Substitutions in a nanobody against an LpdD-like protein

The target is an LpdD-like chaperone-like domain-containing protein from Bacillota, possibly just one domain of it: MTRYMILIERQIGRIALRLQMIRMGIDACVTLSGGERHHLGAVAVAQIWESLTGEDKLSATISNITLPGHKEDELARKAAARLSAALAANVVVCCGIHLDNIALAEINETEIMVMDMMDELIAAINT

The starting nanobody, numbered sequentially rather than by an antibody scheme, is: QVQLVESGGGLVQPGGSLRLSCAASGFTLSDQLSSWVRQAPGEGFEWVSSILRSGRVVDGDSAKGRFTTSRDDAKNTLYLQMSNLQPEDTGVYYCATFDVDDDGTASYSWGQGTQVTVSS

Computed backbone of the complex, before any changes:
Amino acid sequence: MTRYMILIERQIGRIALRLQMIRMGIDACVTLSGGERHHLGAVAVAQIWESLTGEDKLSATISNITLPGHKEDELARKAAARLSAALAANVVVCCGIHLDNIALAEINETEIMVMDMMDELIAAINT
Amino acid sequence: QVQLVESGGGLVQPGGSLRLSCAASGFTLSDQLSSWVRQAPGEGFEWVSSILRSGRVVDGDSAKGRFTTSRDDAKNTLYLQMSNLQPEDTGVYYCATFDVDDDGTASYSWGQGTQVTVSS
């Protein structure tokens, strides 16, 4: 059974994140938001292509739109690439995470949380 | 050479227990999303559970309350502890792993499976 919508929420300290996926046929649209302000910081699109090298491998092209001053573009890119490979489909990830005076440790924790939430999403899709 | 080898299957009576093992070689199991998947005769694959790279476990409906998934990083081995087994749990149990590297290349591995038979 393929789920059309999945919502995952997590909080560690003041880092509160929400990941939501909506299927568009075999493709997926994902929002990844959190922190203290609602905004959009980055969008990453992963487009899947079949390789013509004879090994039947998938390749992805990643396109980004970023706003200055944050690493949301790298995070959005990583999330889109991983989900696109897992679904064998095109994926967009819209990412907006803002925490005032964010420390380096909090940036690292946020990335760990996001990638773990993506793996939880990937596991849940198989139900 | 990448390899996954399942073991621990067998014949049990309803209500019985089994512990399945999946030994990995050629890669580090904790770097990948790992899953137990089963297939009953003449049916498709059913996801049983996954263990994330963080160690967090996500159970499918068939596993909740009865099966426990774990990973021993020192032994590079995935486990499935099954309890209160019923005839509908009969099937071949596989471990499978999934990862995507920094270049966007997917990596999949499956074992040969181990047979679990629950009969009265």

All structures and binding outcomes here are computed predictions, not measurements.

1. What happens when Q32R puts a positive charge in the binder's CDR1, where Gln32 has no steady contact with the target? The substitution is predicted to strengthen binding, and this mutant becomes the template. Arg32 makes no steady contact either, so the effect seems indirect. In CDR3, Thr105 now rests against target Lys57, Ala106 against target Ala85, and Tyr108 hydrogen-bonds to the backbone of target Ala86.

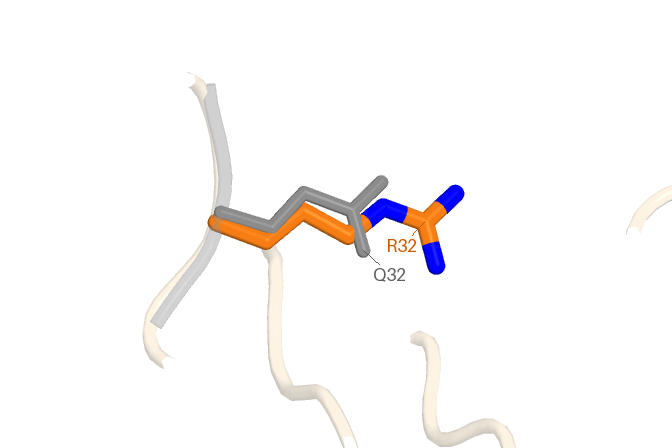
Q32R, with no target residue near enough to draw; close-ups show the old side chain in gray, the new in orange and target residues in blue. Dashes in these pictures mark polar contacts in a single prediction; the text goes by what most predictions agree on, which may be fewer bonds.

2. Binder Ser54 in CDR2 hydrogen-bonds to target Asp116, while in CDR3 Asp99 forms a salt bridge with target Arg82 and Gly104 grazes target Ala85. How do S54T, D99S and G104S fare together? They are predicted to weaken binding greatly, and the template stays. No reliable pose emerges, so the contacts cannot show which substitution is responsible.

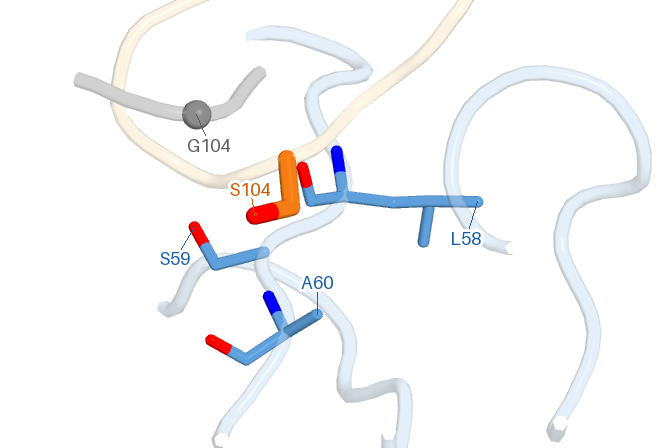
G104S, overlaid on the template's pose, with target Leu58, Ser59 and Ala60.

3. What about L52D, G104Y and T105S, given that binder Leu52 in CDR2 lies against target Asp119 and Glu120, Gly104 brushes target Ala85, and Thr105 leans on target Lys57? Predicted binding weakens sharply, and the mutant is set aside without a dependable pose. An aspartate facing two acidic residues may be repelled, though the new bulk at 104 could also matter.

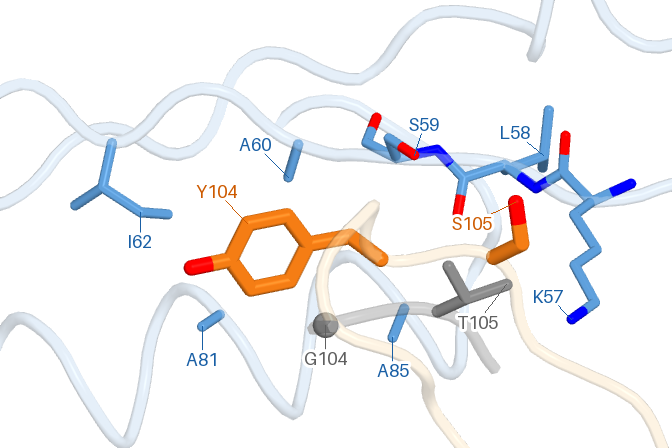
G104Y and T105S, overlaid on the template's pose, with target Lys57, Leu58, Ala81 and Ala85 among the neighbors.

4. Binder Arg56 in CDR2 forms a salt bridge with target Asp116 and lies against target Arg10 despite their like charges. What follows from R56Y, joined by S54G at the other Asp116 partner and T105Y at the contact with target Lys57? The trio is predicted to weaken binding severely and is dropped. The model cannot place it with confidence. Giving up both the hydroxyl and the charge that engage Asp116 is a plausible cause.

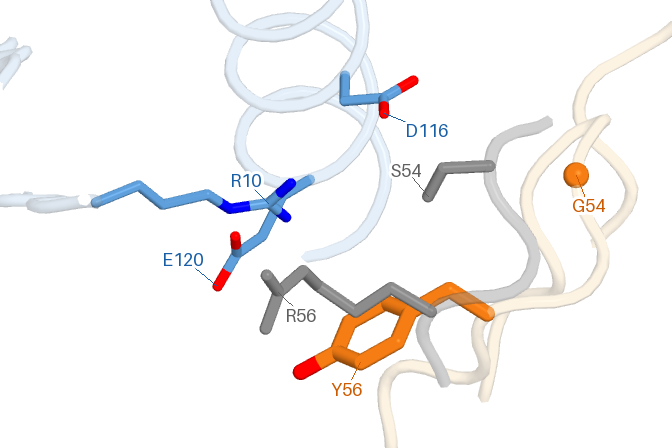
R56Y and S54G with target Arg10, Asp116 and Glu120.

5. Binder Arg53 in CDR2 pairs with target Asp119 but sits near the positive target Arg82. Val58, also in CDR2, just reaches target Glu120, and Thr105 touches target Lys57. Where do R53M, V58F and T105N lead? They lead to much weaker predicted binding and no trustworthy pose, so the template holds. Methionine removes a possible repulsion but also a salt bridge, and the phenylalanine may not fit; neither effect is isolated.

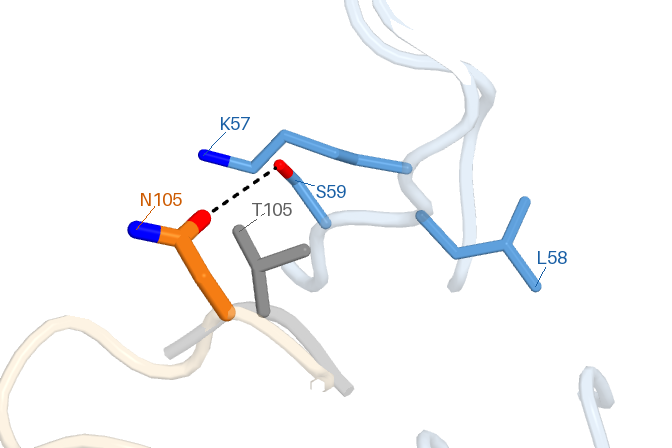
T105N with target Lys57, Leu58 and Ser59.

6. What does L52K do alone, replacing the binder leucine that lies against target Asp119 and Glu120? It is predicted to weaken binding greatly and is not kept. Although lysine complements those acids in charge, no credible pose forms. The position probably needs leucine's branched, nonpolar shape to cover the helix, since a charge is costly to shield from water.

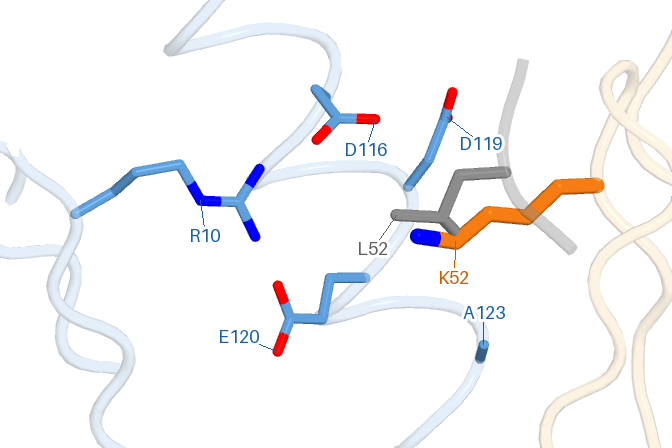
L52K with target Arg10, Asp116, Asp119, Glu120 and Ala123.

7. Binder Ala106 in CDR3 sits against target Ala85. How does the larger side chain of A106T perform? Binding is predicted to weaken, leaving the template unchanged. Thr106 still meets Ala85, but neighboring Thr105 loses its packing on target Lys57. The branched side chain may nudge the loop out of place.

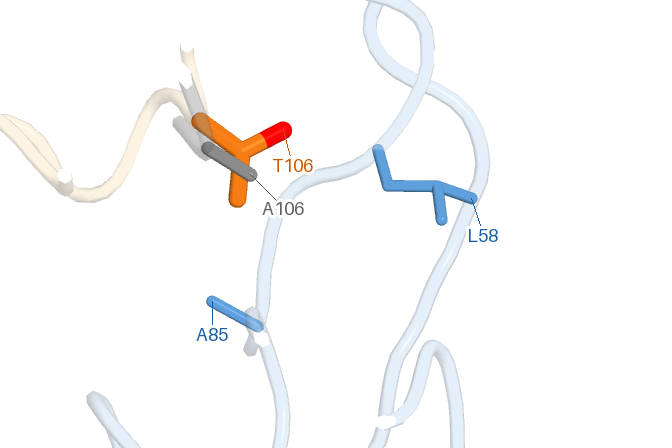
A106T with target Leu58 and Ala85.

8. What comes of D99T, A106G and Y108R, where binder Asp99 pairs with target Arg82, Ala106 touches target Ala85, and Tyr108 hydrogen-bonds to the backbone of target Ala86? The combination is predicted to strengthen binding and becomes the template. Thr99 has no steady contact, and Gly106 only skims Ala85. Arg108 keeps the backbone bond and adds a hydrogen bond to target Thr127. Binder Trp47, in the framework, gains packing on target Ala124, as does Val58 on target Glu120. Arginine's reach may help, though the credit is shared, and the Arg82 salt bridge appears dispensable in this setting.

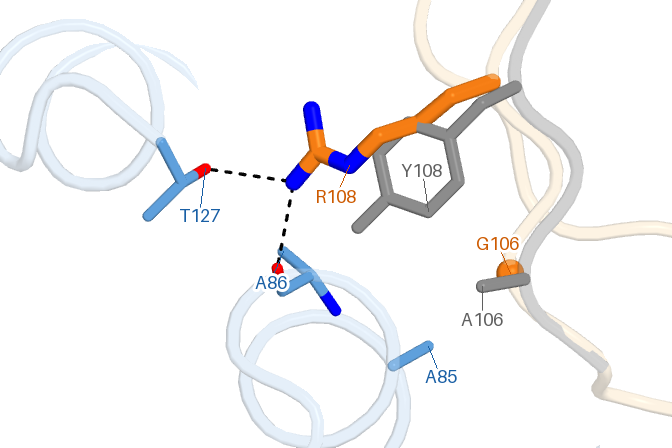
Y108R and A106G with target Ala85, Ala86 and Thr127.

9. Binder Arg53 bridges to target Asp119, while in CDR3 Asp103 and Gly104 lightly touch target Lys57 and Ala85, respectively. What is the effect of R53Y, D103N and G104E? They are predicted to weaken binding and are not adopted. Tyr53 merely brushes target Ile112, Asp116 and Asp119, and Asn103 has no steady partner. Glu104 gains a salt bridge with target Arg77 and packs against target Ala81, while binder Thr105 and Gly106 hydrogen-bond to target Ser59 and the Leu58 backbone. These gains may not repay the lost Asp119 bridge.

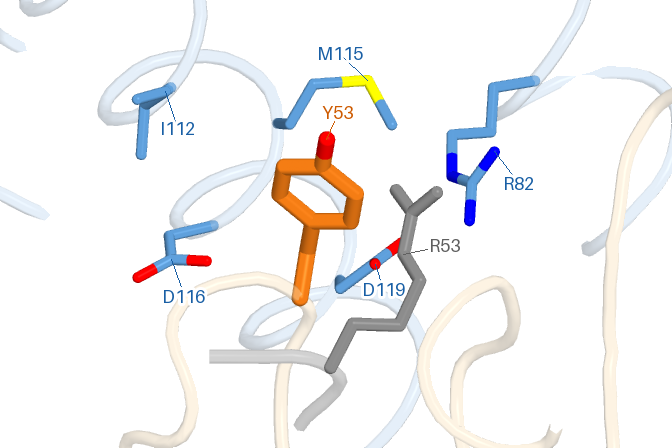
R53Y with target Arg82, Ile112, Met115, Asp116 and Asp119.

10. Binder Ser54 and Arg56 both engage target Asp116, and Phe98 in CDR3 covers target Arg82, Ala85, Ala86 and Ile122. How does a mutant with S54H, R56E and F98Q compare? Its predicted binding is far weaker, its placement is uncertain, and the template remains. Glu56 would face an acid with its own negative charge, and Gln98 would bring a polar group to a largely nonpolar patch. Either could be damaging.

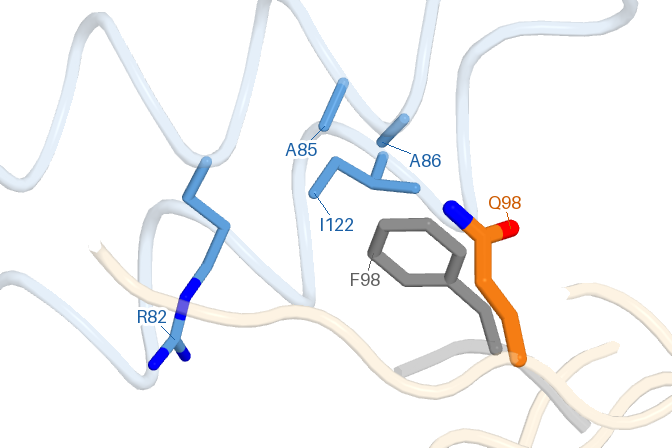
F98Q with target Arg82, Ala85, Ala86 and Ile122.

11. Binder Leu33 in CDR1 rests on target Ile122 and Ala123, whereas Val57 in CDR2 and Ser107 in CDR3 have no steady target contact. What do L33I, V57T and S107N bring? They are predicted to strengthen binding, and all three enter the template. Ile33 packs against target Asp119 and Ile122, while Thr57 and Asn107 still lack steady partners. Binder Val100 gains packing on target Ala85, and Phe98 loses it on target Arg82. A better fit of the nonpolar side chains is possible, but no substitution can be singled out.

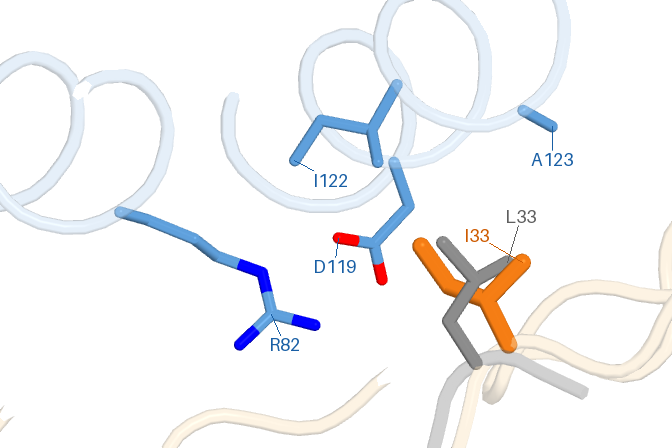
L33I with target Arg82, Asp119, Ile122 and Ala123.

12. Binder Arg56 now bridges to target Asp116 and Glu120, Phe98 covers target Ala85, Ala86 and Ile122, and Val100 lies against target Arg82 and Ala85. What if R56K, F98I and V100A are made together? Binding is predicted to weaken greatly, so the template is retained. The nanobody takes a different pose, with Lys56 forming a salt bridge to target Asp56, and Ile98 and Ala100 against target Trp49. The smaller side chains may no longer anchor the original site.

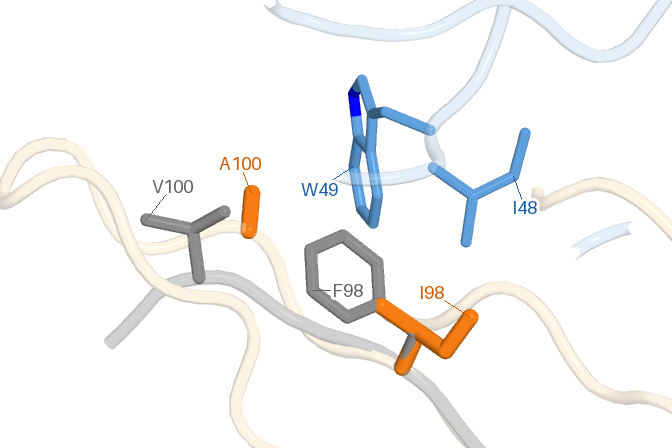
F98I and V100A, with the two binders superimposed, beside target Ile48 and Trp49.

13. How do I33G, V58L and T105N fare, when binder Ile33 rests on target Asp119 and Ile122, Val58 meets target Glu120, and Thr105 grazes target Lys57 and Leu58? The prediction is much weaker binding with no convincing pose, and the mutant is discarded. Glycine would strip away the packing on Ile122 and loosen CDR1, although the other substitutions may contribute.

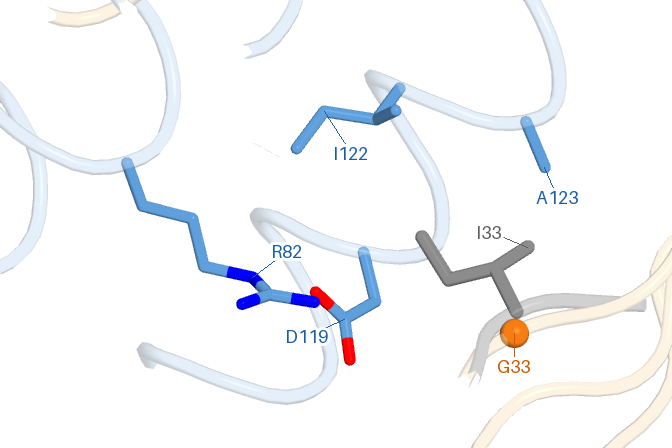
I33G, overlaid on the template's pose, with target Arg82, Asp119, Ile122 and Ala123.

14. Binder Ser54 bonds to target Asp116, Arg56 pairs with target Asp116 and Glu120, and Thr105 skims target Lys57 and Leu58. What results from S54T, R56K and T105N? These are predicted to weaken binding sharply, and the template stands. The pose shifts. Thr54 keeps its hydrogen bond and Asn105 makes only glancing contacts, but Lys56 loses both salt bridges while staying beside the positive target Arg10. Binder Asp103 also loses a salt bridge with target Lys57. Arginine's broad guanidinium group may span the two acids in a way lysine cannot.

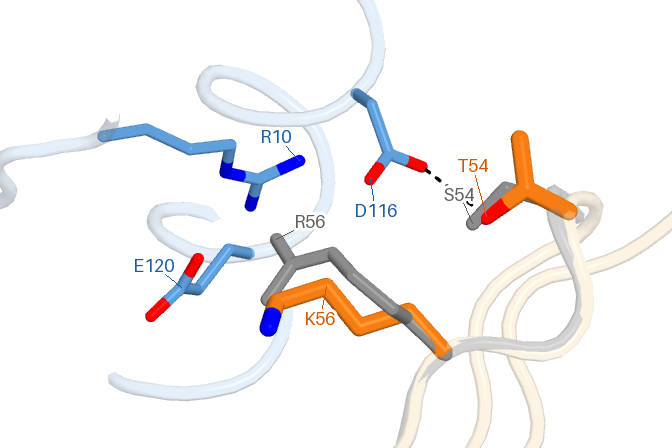
R56K and S54T with target Arg10, Asp116 and Glu120.

15. Binder Ala96 has no steady target contact, Phe98 covers target Ala85, Ala86 and Ile122, and Arg108 bonds to the target Ala86 backbone and rests on target Thr127. What do A96S, F98W and R108Y do in CDR3? Predicted binding weakens greatly, and none is carried forward. Ser96 finds no steady partner, and Trp98 keeps the old contacts while adding target Arg82. Tyr108 only grazes Ala86, losing the hydrogen bond and Thr127. Tyrosine made that bond in an earlier template, so the larger ring at 98 may be disturbing it.

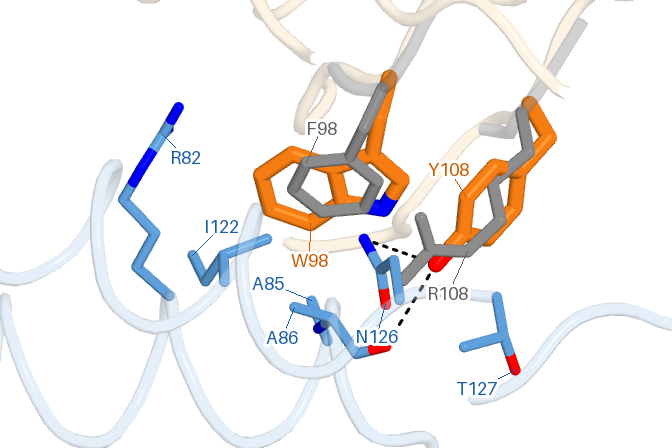
F98W and R108Y with target Arg82, Ala85, Ala86, Ile122, Asn126 and Thr127.

16. In the binder's CDR2, Ser50 brushes target Ala123, Leu52 lies on target Asp119 and Glu120, and Arg56 pairs with target Asp116 and Glu120. How do S50I, L52N and R56Y turn out? They are predicted to weaken binding severely, with no reliable pose, and the template is unchanged. Losing both leucine's packing and arginine's salt bridges is a likely reason, consistent with the other mutants at those positions.

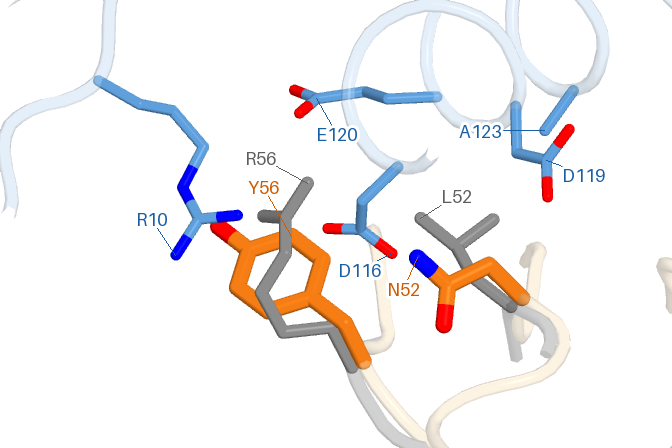
R56Y and L52N, overlaid on the template's pose, with target Arg10, Asp116, Asp119, Glu120 and Ala123.

The best design is mutant 11, carrying Q32R, L33I, V57T, D99T, A106G, S107N and Y108R. It has a confidently modelled interface and is predicted to bind far more strongly than the start.

Its sequence is: QVQLVESGGGLVQPGGSLRLSCAASGFTLSDRISSWVRQAPGEGFEWVSSILRSGRTVDGDSAKGRFTTSRDDAKNTLYLQMSNLQPEDTGVYYCATFTVDDDGTGNRSWGQGTQVTVSS

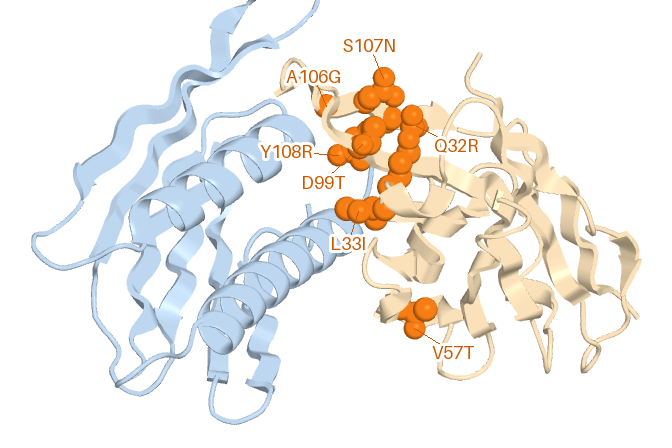
The final complex, with the target pale blue, the binder pale orange and side chains that differ from the start as orange spheres.

The predictions favor a binder that meets the target's acidic helix face, Asp116, Asp119 and Glu120, with arginines at 53 and 56, a serine at 54 and a nonpolar leucine at 52. Beside it, binder Ile33, Trp47, Phe98 and Val100 cover the largely nonpolar surface around target Ala85, Ala86 and Ile122 to Ala124. At the edges, binder Arg108 reaches the target Ala86 backbone and Thr127, and Asp103 pairs with target Lys57. Arg32 is favored too, apparently indirectly.

The clearest things to avoid, each tested alone, are lysine at binder position 52 and threonine at 106. Every mutant that replaces Arg53, Ser54, Arg56 or Phe98, or enlarges Val58, is also predicted to bind more weakly, though always with other substitutions present. On this target, the predictions favor preserving side-chain shape as well as charge.